The target was a leotiomyceta EthD domain-containing protein.

Target sequence: MATVILQYPVGHDFDIEYYVKTHLPIADKVWGPEGLKSWEVIKLGGESPYQIYTVLKWESAAAFQKAAVSEGAKVVQDDVKNFTTAAPVLVFGEAVGAS

Starting antibody Fv, numbered sequentially along each chain: VH: EVQLVESGGGLVKPGGSLRLSCAASGFTFSDYPMHWVRQTPEKRLEWVATIWPGIDEKYFPDSVKGRFTISRDNAKNSLYLQMNSLRAEDTAVYYCARSEIEETTGLYIDMEVWGQGTTVTVSS VL: DIVMTQTPLSLSVTPGQPASISCKSSQRLLSVFGITFLNWYLQKPGQSPQLLIYYASNRASGVPDRFSGSGSGTDFTLKISRVEAEDVGVYYCMQSVRIPKTFGGGTKVEIK

Predicted complex (target, then binder):
């Protein structure tokens, strides 16, 4: 399992309802067959420089890497304008413990 | 040190076939996407083929699709390009290339390492 | 196919002077996850291409800080703040956002 975290900075409009109810289902349809296993959206508060974290779990690092440049990625990227002007800051990792 | 060494280039007549090889060293070959890129006599660079690690999914531009095949032998750390039904337009220096994995993003840095090239000439 | 157009085709530069090379794509180079897969390469005389810049603006390992990349969407620029003799060669941009992966036509940089 590979973990991808998308960190959306503050200072941009962000339509959370559209993101969760429309955008993530689009991404799930496109990338589910390519190895996307789950997604979680976290609304951050306080003085964080980020307003939204999206945690994506992928079957493998290779699945993620291939999905990012697949033909389906265009469909997901073209939808971004419908919920935000922010560009996310991407970090990649592996879970080393969970309950 | 990462190294890529191409071989198998030569002179071939139109309609002929040729197999290029790329010997890889200095990295875990099976983990990386590998590519062939050619440089025409006019010095234009053209992507020719990609093979992904794992299930060896393969991609080609329309100009070579159906004529060229890319393959890898992970036990020998070797990449191959089988070229069939060769045309004069296929005359080029053929480079083998590897994408790197960028640690922070987990995404590829495409064609980060290149070999020295092998020359293919297709003429009567 | 995404067409990558480089200008100028060639550039003669006095040593120590800046240089700027443009790369324009026929379609917006949209990137998933905030990453634009746009690279710059230098091919020195008699050598294979070598990576200078990846993700539009990140310098590859060992590349001097006089090289910088910028741009987004359809318009990308490579700048050399002070051209040196070893910077002579042909510069190529490449997109790998879409299949087929495509290169610009090249910009030859010479010292005058």
């Amino acid at each position: 399992m590979a973990t991808v975290i998308l960190q959306y900075p503050v200072g941009h409009d962000f339509d959370i309802e559209y993101y969760v109810k429309t955008h993530l289902p689009i991404a799930d349809k496109v990338w589910g067959p390519e190895g996307l296993k789950s997604w979680e959206v976290i609304k951050l508060g306080g003085e964080s420089p980020y307003q939204i974290y999206t945690v994506l779990k992928w079957e493998s690092a290779a699945a993620f890497q291939k999905a990012a440049v697949s033909e389906g990625a265009k469909v997901v990227q073209d939808d971004v304008k419908n919920f935000t002007t922010a560009a996310p800051v991407l970090v990649f990792g592996e879970a080393v413990g969970a309950s | 040190e990462v190294q890529l060494v191409e071989s198998g280039g030569g002179l071939v007549k139109p309609g002929g076939s040729l197999r290029l090889s790329c010997a890889a060293s200095g990295f875990t070959f099976s983990d990386y996407p590998m590519h062939w890129v050619r440089q025409t006599p006019e010095k234009r660079l053209e992507w020719v083929a990609t093979i992904w690690p794992g299930i060896d999914e393969k991609y080609f531009p329309d100009s070579v699709k159906g004529r060229f095949t890319i393959s890898r032998d992970n036990a020998k750390n070797s990449l191959y390009l089988q070229m069939n039904s060769l045309r004069a337009e296929d005359t080029a220096v053929y480079y083998c290339a590897r994408s790197e994995i960028e640690e922070t993003t987990g995404l590829y840095i495409d064609m980060e390492v290149w070999g020295q090239g092998t020359t293919v000439t297709v003429s009567s | 196919d995404i067409v990558m157009t480089q200008t100028p085709l060639s550039l003669s530069v006095t040593p120590g002077q800046p240089a700027s090379i443009s790369c324009k794509s026929s379609q917006r180079l949209l990137s998933v996850f905030g990453i634009t897969f746009l690279n710059w390469y230098l091919q020195k005389p008699g050598q294979s291409p070598q990576l200078l810049i990846y993700y539009a603006s990140n310098r590859a390992s060992g590349v001097p800080d006089r090289f910088s990349g910028s741009g987004s969407g359809t318009d990308f620029t490579l700048k050399i703040s002070r051209v040196e003799a070893e910077d002579v060669g042909v510069y190529y941009c490449m997109q790998s956002v879409r299949i087929p992966k495509t290169f610009g036509g090249g910009t030859k940089v010479e010292i005058k």

Every structure and binding outcome described here was predicted by computation, and none was measured.

The first candidate, heavy Glu102→Asp, was predicted to be tolerated, with no real change from the starting design. Neither acid made a lasting contact with the target from this CDR-H3 position, so shortening the side chain probably cost little. Elsewhere, light Val32 gained contact with target Val76 and Gln77, while light Leu30 and Ser31 let go of that glutamine. The starting sequence remained the working design.

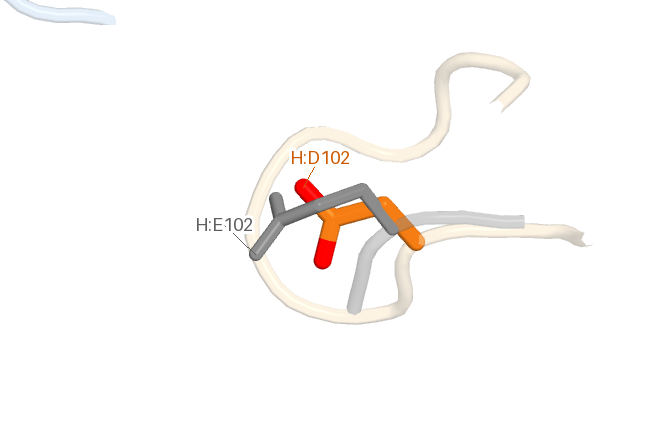
Heavy Glu102→Asp, with the old side chain gray and the new one orange; target residues, blue in close-ups, are too distant to appear here. These views use one predicted model apiece and draw its polar contacts as dashes; the text goes by what most predictions agree on, which may be fewer bonds.

Heavy Gly106→Pro/light Gly34→Phe was computed to be strongly unfavorable and was dropped. Heavy Gly106, in CDR-H3, had hydrogen-bonded through its backbone to target Gln65, and light Gly34, in CDR-L1, had grazed target Pro88. The mutant could not be placed reliably on the target. Proline restricts the backbone and removes its amide hydrogen, while phenylalanine needs much more room than glycine, so either mutation could have been responsible.

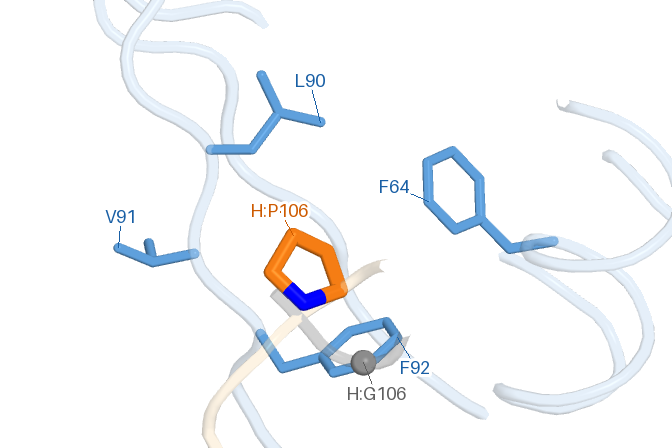
Heavy Gly106→Pro, with target Phe64, Leu90, Val91 and Phe92.

Next came light Phe33→Glu/Ser96→Ala, which was predicted to be damaging and was not kept. From CDR-L1, light Phe33 had nestled among target Leu6, Trp31, Phe64, Ala68 and Leu90. The mutant docked differently, with the glutamate making a main-chain hydrogen bond to target Leu90 and lying against Val91. Light position 96, in CDR-L3, only brushed target Val69 either way. A charge was probably a poor match for that hydrophobic patch, although the two mutations were not separated.

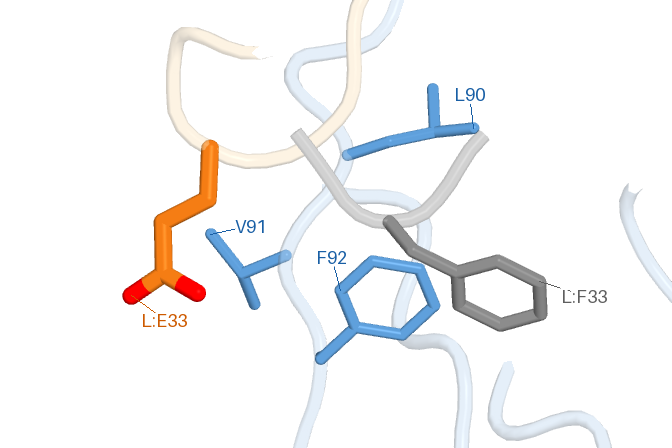
Light Phe33→Glu, with the old binder overlaid on the new pose beside target Leu90, Val91 and Phe92.

Heavy Ile101→Leu was predicted to be advantageous and entered the working design. Both isomers made only glancing contact with target Gln65 from CDR-H3, so the direct contacts did not explain the gain. The shift around light Val32 seen in the first candidate recurred, and light Phe33 additionally reached target Val4. Moving the side-chain branch away from the backbone may have helped the neighboring loops settle.

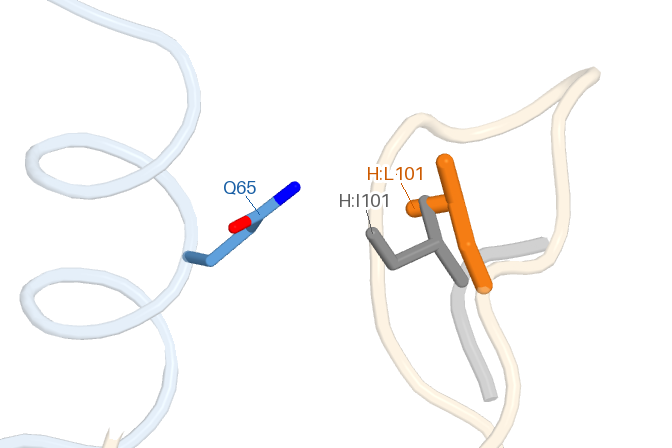
Heavy Ile101→Leu beside target Gln65.

Against this new working design, heavy Leu107→Phe/light Ile35→Val was computed to be highly unfavorable and was discarded. Heavy Leu107, in CDR-H3, had rested against target Phe64, Gln65 and Leu90, and the phenylalanine exchanged Gln65 for Ala68. In CDR-L1, shortening light Ile35 removed its contact with target Leu90, which light Phe33 picked up. Both mutations preserved hydrophobicity, suggesting that shape mattered here too, but neither could be blamed individually.

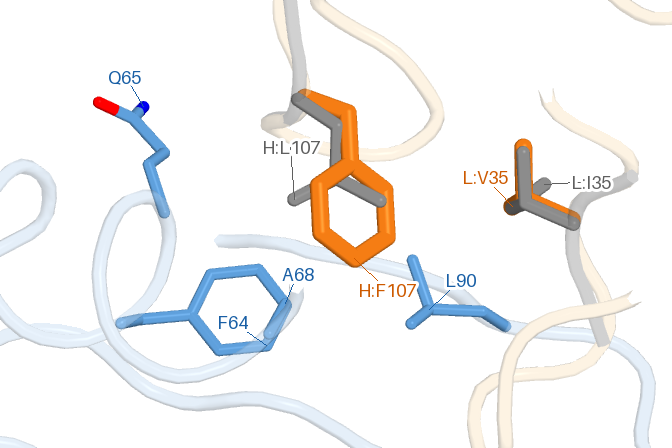
Heavy Leu107→Phe/light Ile35→Val, with target Phe64, Gln65, Ala68 and Leu90.

In CDR-H2, heavy Glu57→Leu was predicted to be damaging, so the glutamate stayed. It had both lain against target Lys66 and formed a salt bridge with it. Leucine kept the packing but could not pair with the charge, the likeliest reason for the decline. A backbone hydrogen bond from light Val32 to target Gln77 also disappeared, and light Arg98 came near the similarly charged target Lys74.

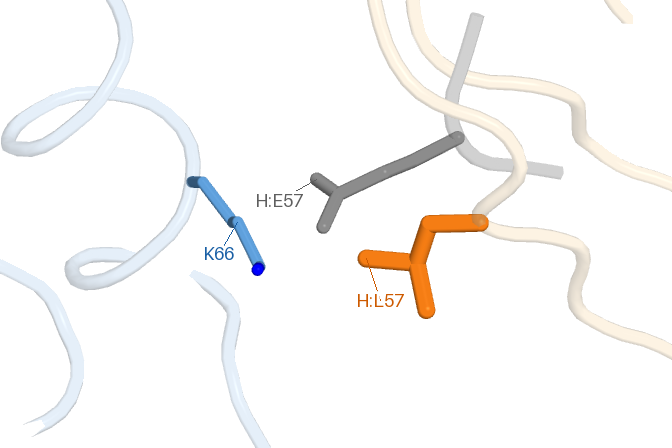
Heavy Glu57→Leu beside target Lys66.

Heavy Pro33→Met was computed to be favorable and was carried forward. Neither residue at this CDR-H1 position engaged the target consistently, and heavy Tyr108 actually lost its hydrogen bond to target Gln65. The contacts therefore offered no explanation, though replacing a rigid proline might have altered the loop's shape or its packing within the antibody.

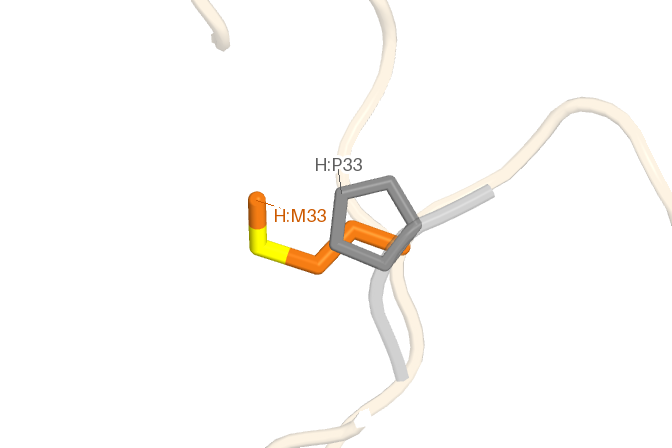
Heavy Pro33→Met, with no target residue near enough to draw.

The following candidate, light Phe33→Leu, was predicted to be damaging and was set aside. Leucine still touched target Leu6, Phe64 and Ala68 and added Leu90, but it lost the ring's contacts with Val4 and Trp31. A new contact between light Val32 and target Val80 did not compensate. The patch apparently suited a large, flat aromatic group better than a smaller aliphatic one.

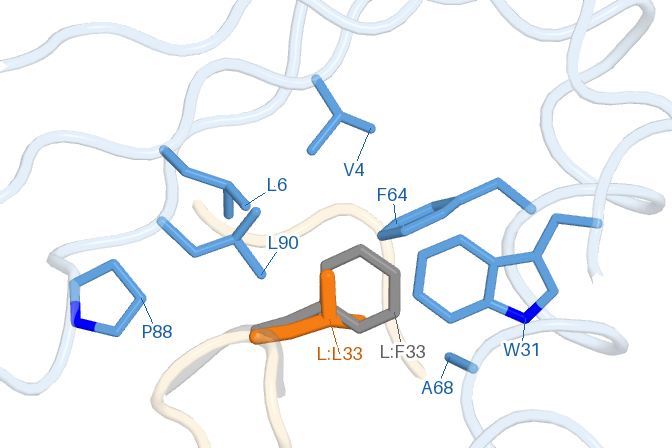
Light Phe33→Leu among target Val4, Leu6, Trp31, Phe64, Ala68, Pro88 and Leu90.

Heavy Glu57→Asp/Glu112→Asp was computed to be neutral, leaving the working design unchanged. Aspartate at heavy position 57 preserved both the packing and the salt bridge with target Lys66, while heavy position 112, in CDR-H3, had no persistent target contact in either form. Taken with the earlier leucine, this suggested that charge mattered more than length opposite the lysine.

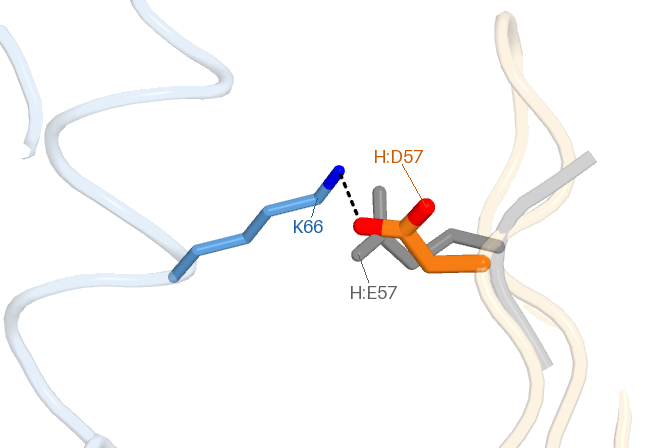
Heavy Glu57→Asp beside target Lys66.

A different pairing, heavy Glu57→Asp/light Pro100→Lys, was predicted to be advantageous, and both mutations joined the working design. The aspartate again held the salt bridge to target Lys66. Light position 100 had no stable target contact before or after, but its CDR-L3 neighbors gained some: light Arg98 met target Ala73, and light Ile99 replaced light Phe37 against target Val69. Removing the proline plausibly let the loop adjust, although that mutation was never tested alone.

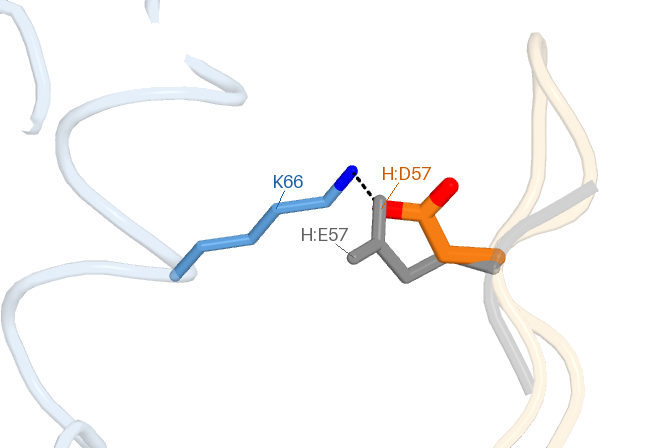
Heavy Glu57→Asp in this pairing, shown with target Lys66.

Light Val97→Leu was predicted to be tolerated but brought no gain and was not adopted. The valine had skimmed target Ala68 and Val69 from CDR-L3, and leucine merely added an equally faint touch on Gln77. The extra carbon seemingly buried too little surface to matter.

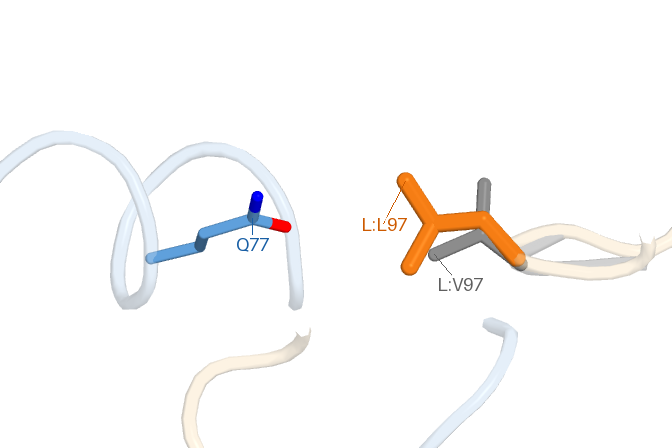
Light Val97→Leu near target Gln77.

For heavy Ile55→Gly, the computed effect was negligible, and the working design kept its isoleucine. Removing this CDR-H2 side chain ended a marginal contact with target Lys66, and heavy Trp52 lost touch with target Val69. Neither contact appeared to contribute much.

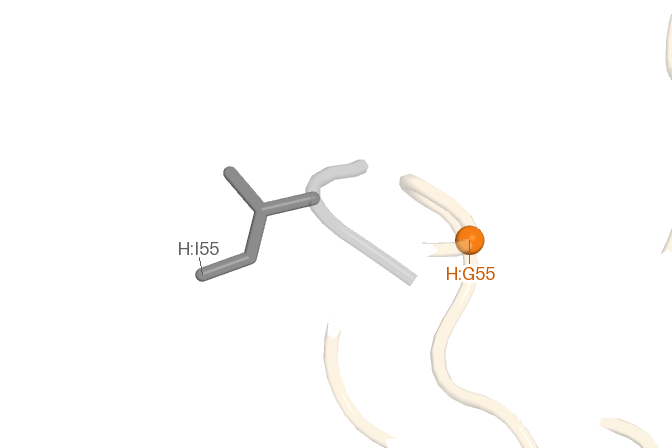
Heavy Ile55→Gly, with the old binder overlaid on the new pose and no target residue within drawing range.

Light Gly34→Ile was predicted to be severely damaging and was rejected. Where glycine had only just reached target Pro88, isoleucine pressed against both Ala87 and Pro88. However, heavy Leu107 lost target Leu90, and light Phe33 traded target Val4 for Leu90. The added bulk, or the loss of glycine's backbone freedom, may have disturbed more valuable packing nearby. That would also fit the earlier candidate with phenylalanine at this position.

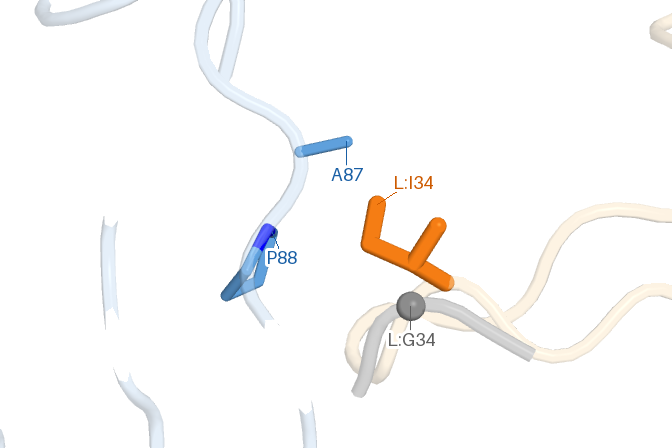
Light Gly34→Ile beside target Ala87 and Pro88.

Back in CDR-H3, heavy Tyr108→Arg was computed to be very unfavorable, and the tyrosine was retained. It had lain against target Gln65, whereas arginine offered a hydrogen bond instead. The contacts of light Arg98 with target Ala73 and light Ile99 with target Val69 also vanished. The ring may have supported the surrounding loops in a way that a flexible, charged side chain could not.

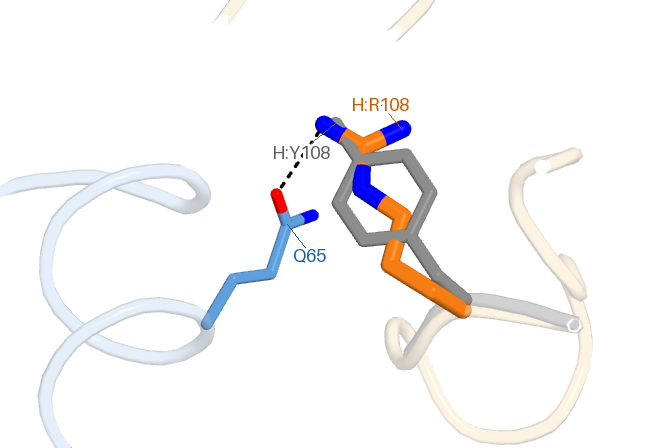
Heavy Tyr108→Arg beside target Gln65.

Light Val32→Lys was predicted to be highly damaging and was not taken forward. This CDR-L1 valine had fitted against target Trp31, Val76, Gln77 and Val80, and with lysine no dependable binding arrangement emerged. A long, charged side chain was probably hard to accommodate on that mostly nonpolar surface.

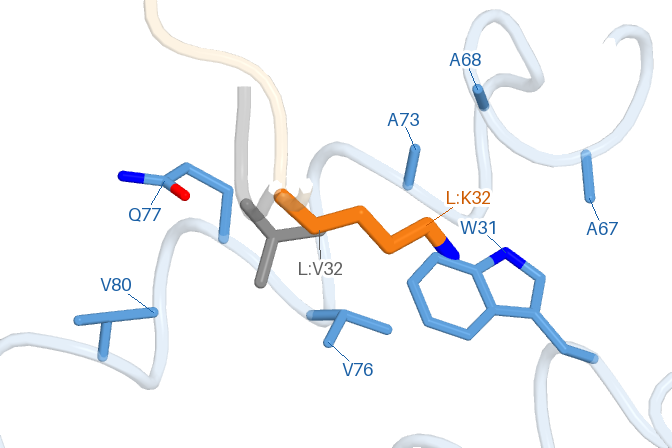
Light Val32→Lys overlaid on the earlier design's pose, with target residues including Trp31, Val76, Gln77 and Val80.

The best design overall carried heavy Pro33→Met/Glu57→Asp/Ile101→Leu and light Pro100→Lys. It was computed to be far more favorable than the start, with a confidently modelled interface.

Final sequence: VH: EVQLVESGGGLVKPGGSLRLSCAASGFTFSDYMMHWVRQTPEKRLEWVATIWPGIDDKYFPDSVKGRFTISRDNAKNSLYLQMNSLRAEDTAVYYCARSELEETTGLYIDMEVWGQGTTVTVSS VL: DIVMTQTPLSLSVTPGQPASISCKSSQRLLSVFGITFLNWYLQKPGQSPQLLIYYASNRASGVPDRFSGSGSGTDFTLKISRVEAEDVGVYYCMQSVRIKKTFGGGTKVEIK

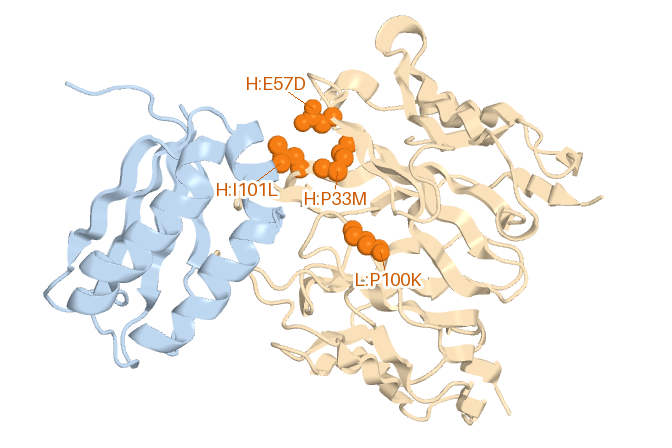
The whole final complex, with the target pale blue, the binder pale orange and side chains that differ from the start as orange spheres.

For this target, the predictions favored well-fitted hydrophobic side chains in CDR-L1: an aromatic ring at light 33 against target Val4, Leu6, Trp31, Phe64 and Ala68, and a compact nonpolar residue at light 32 against target Trp31, Val76 and Val80. They also favored keeping heavy Leu107 and light Ile35 together on target Leu90, tyrosine at heavy 108 against target Gln65, and either acid at heavy 57 opposite target Lys66. Heavy Trp52 supplied further packing, and the backbones of heavy Thr104 and Gly106 hydrogen-bonded to target Phe92 and Gln65 respectively, though none of these three was mutated alone.

The predictions disfavored charge in the hydrophobic patches, bulk in place of light Gly34, and loss of the salt bridge. Each predicted gain preserved the core packing and included a mutation with little or no direct target contact, twice the replacement of a loop proline.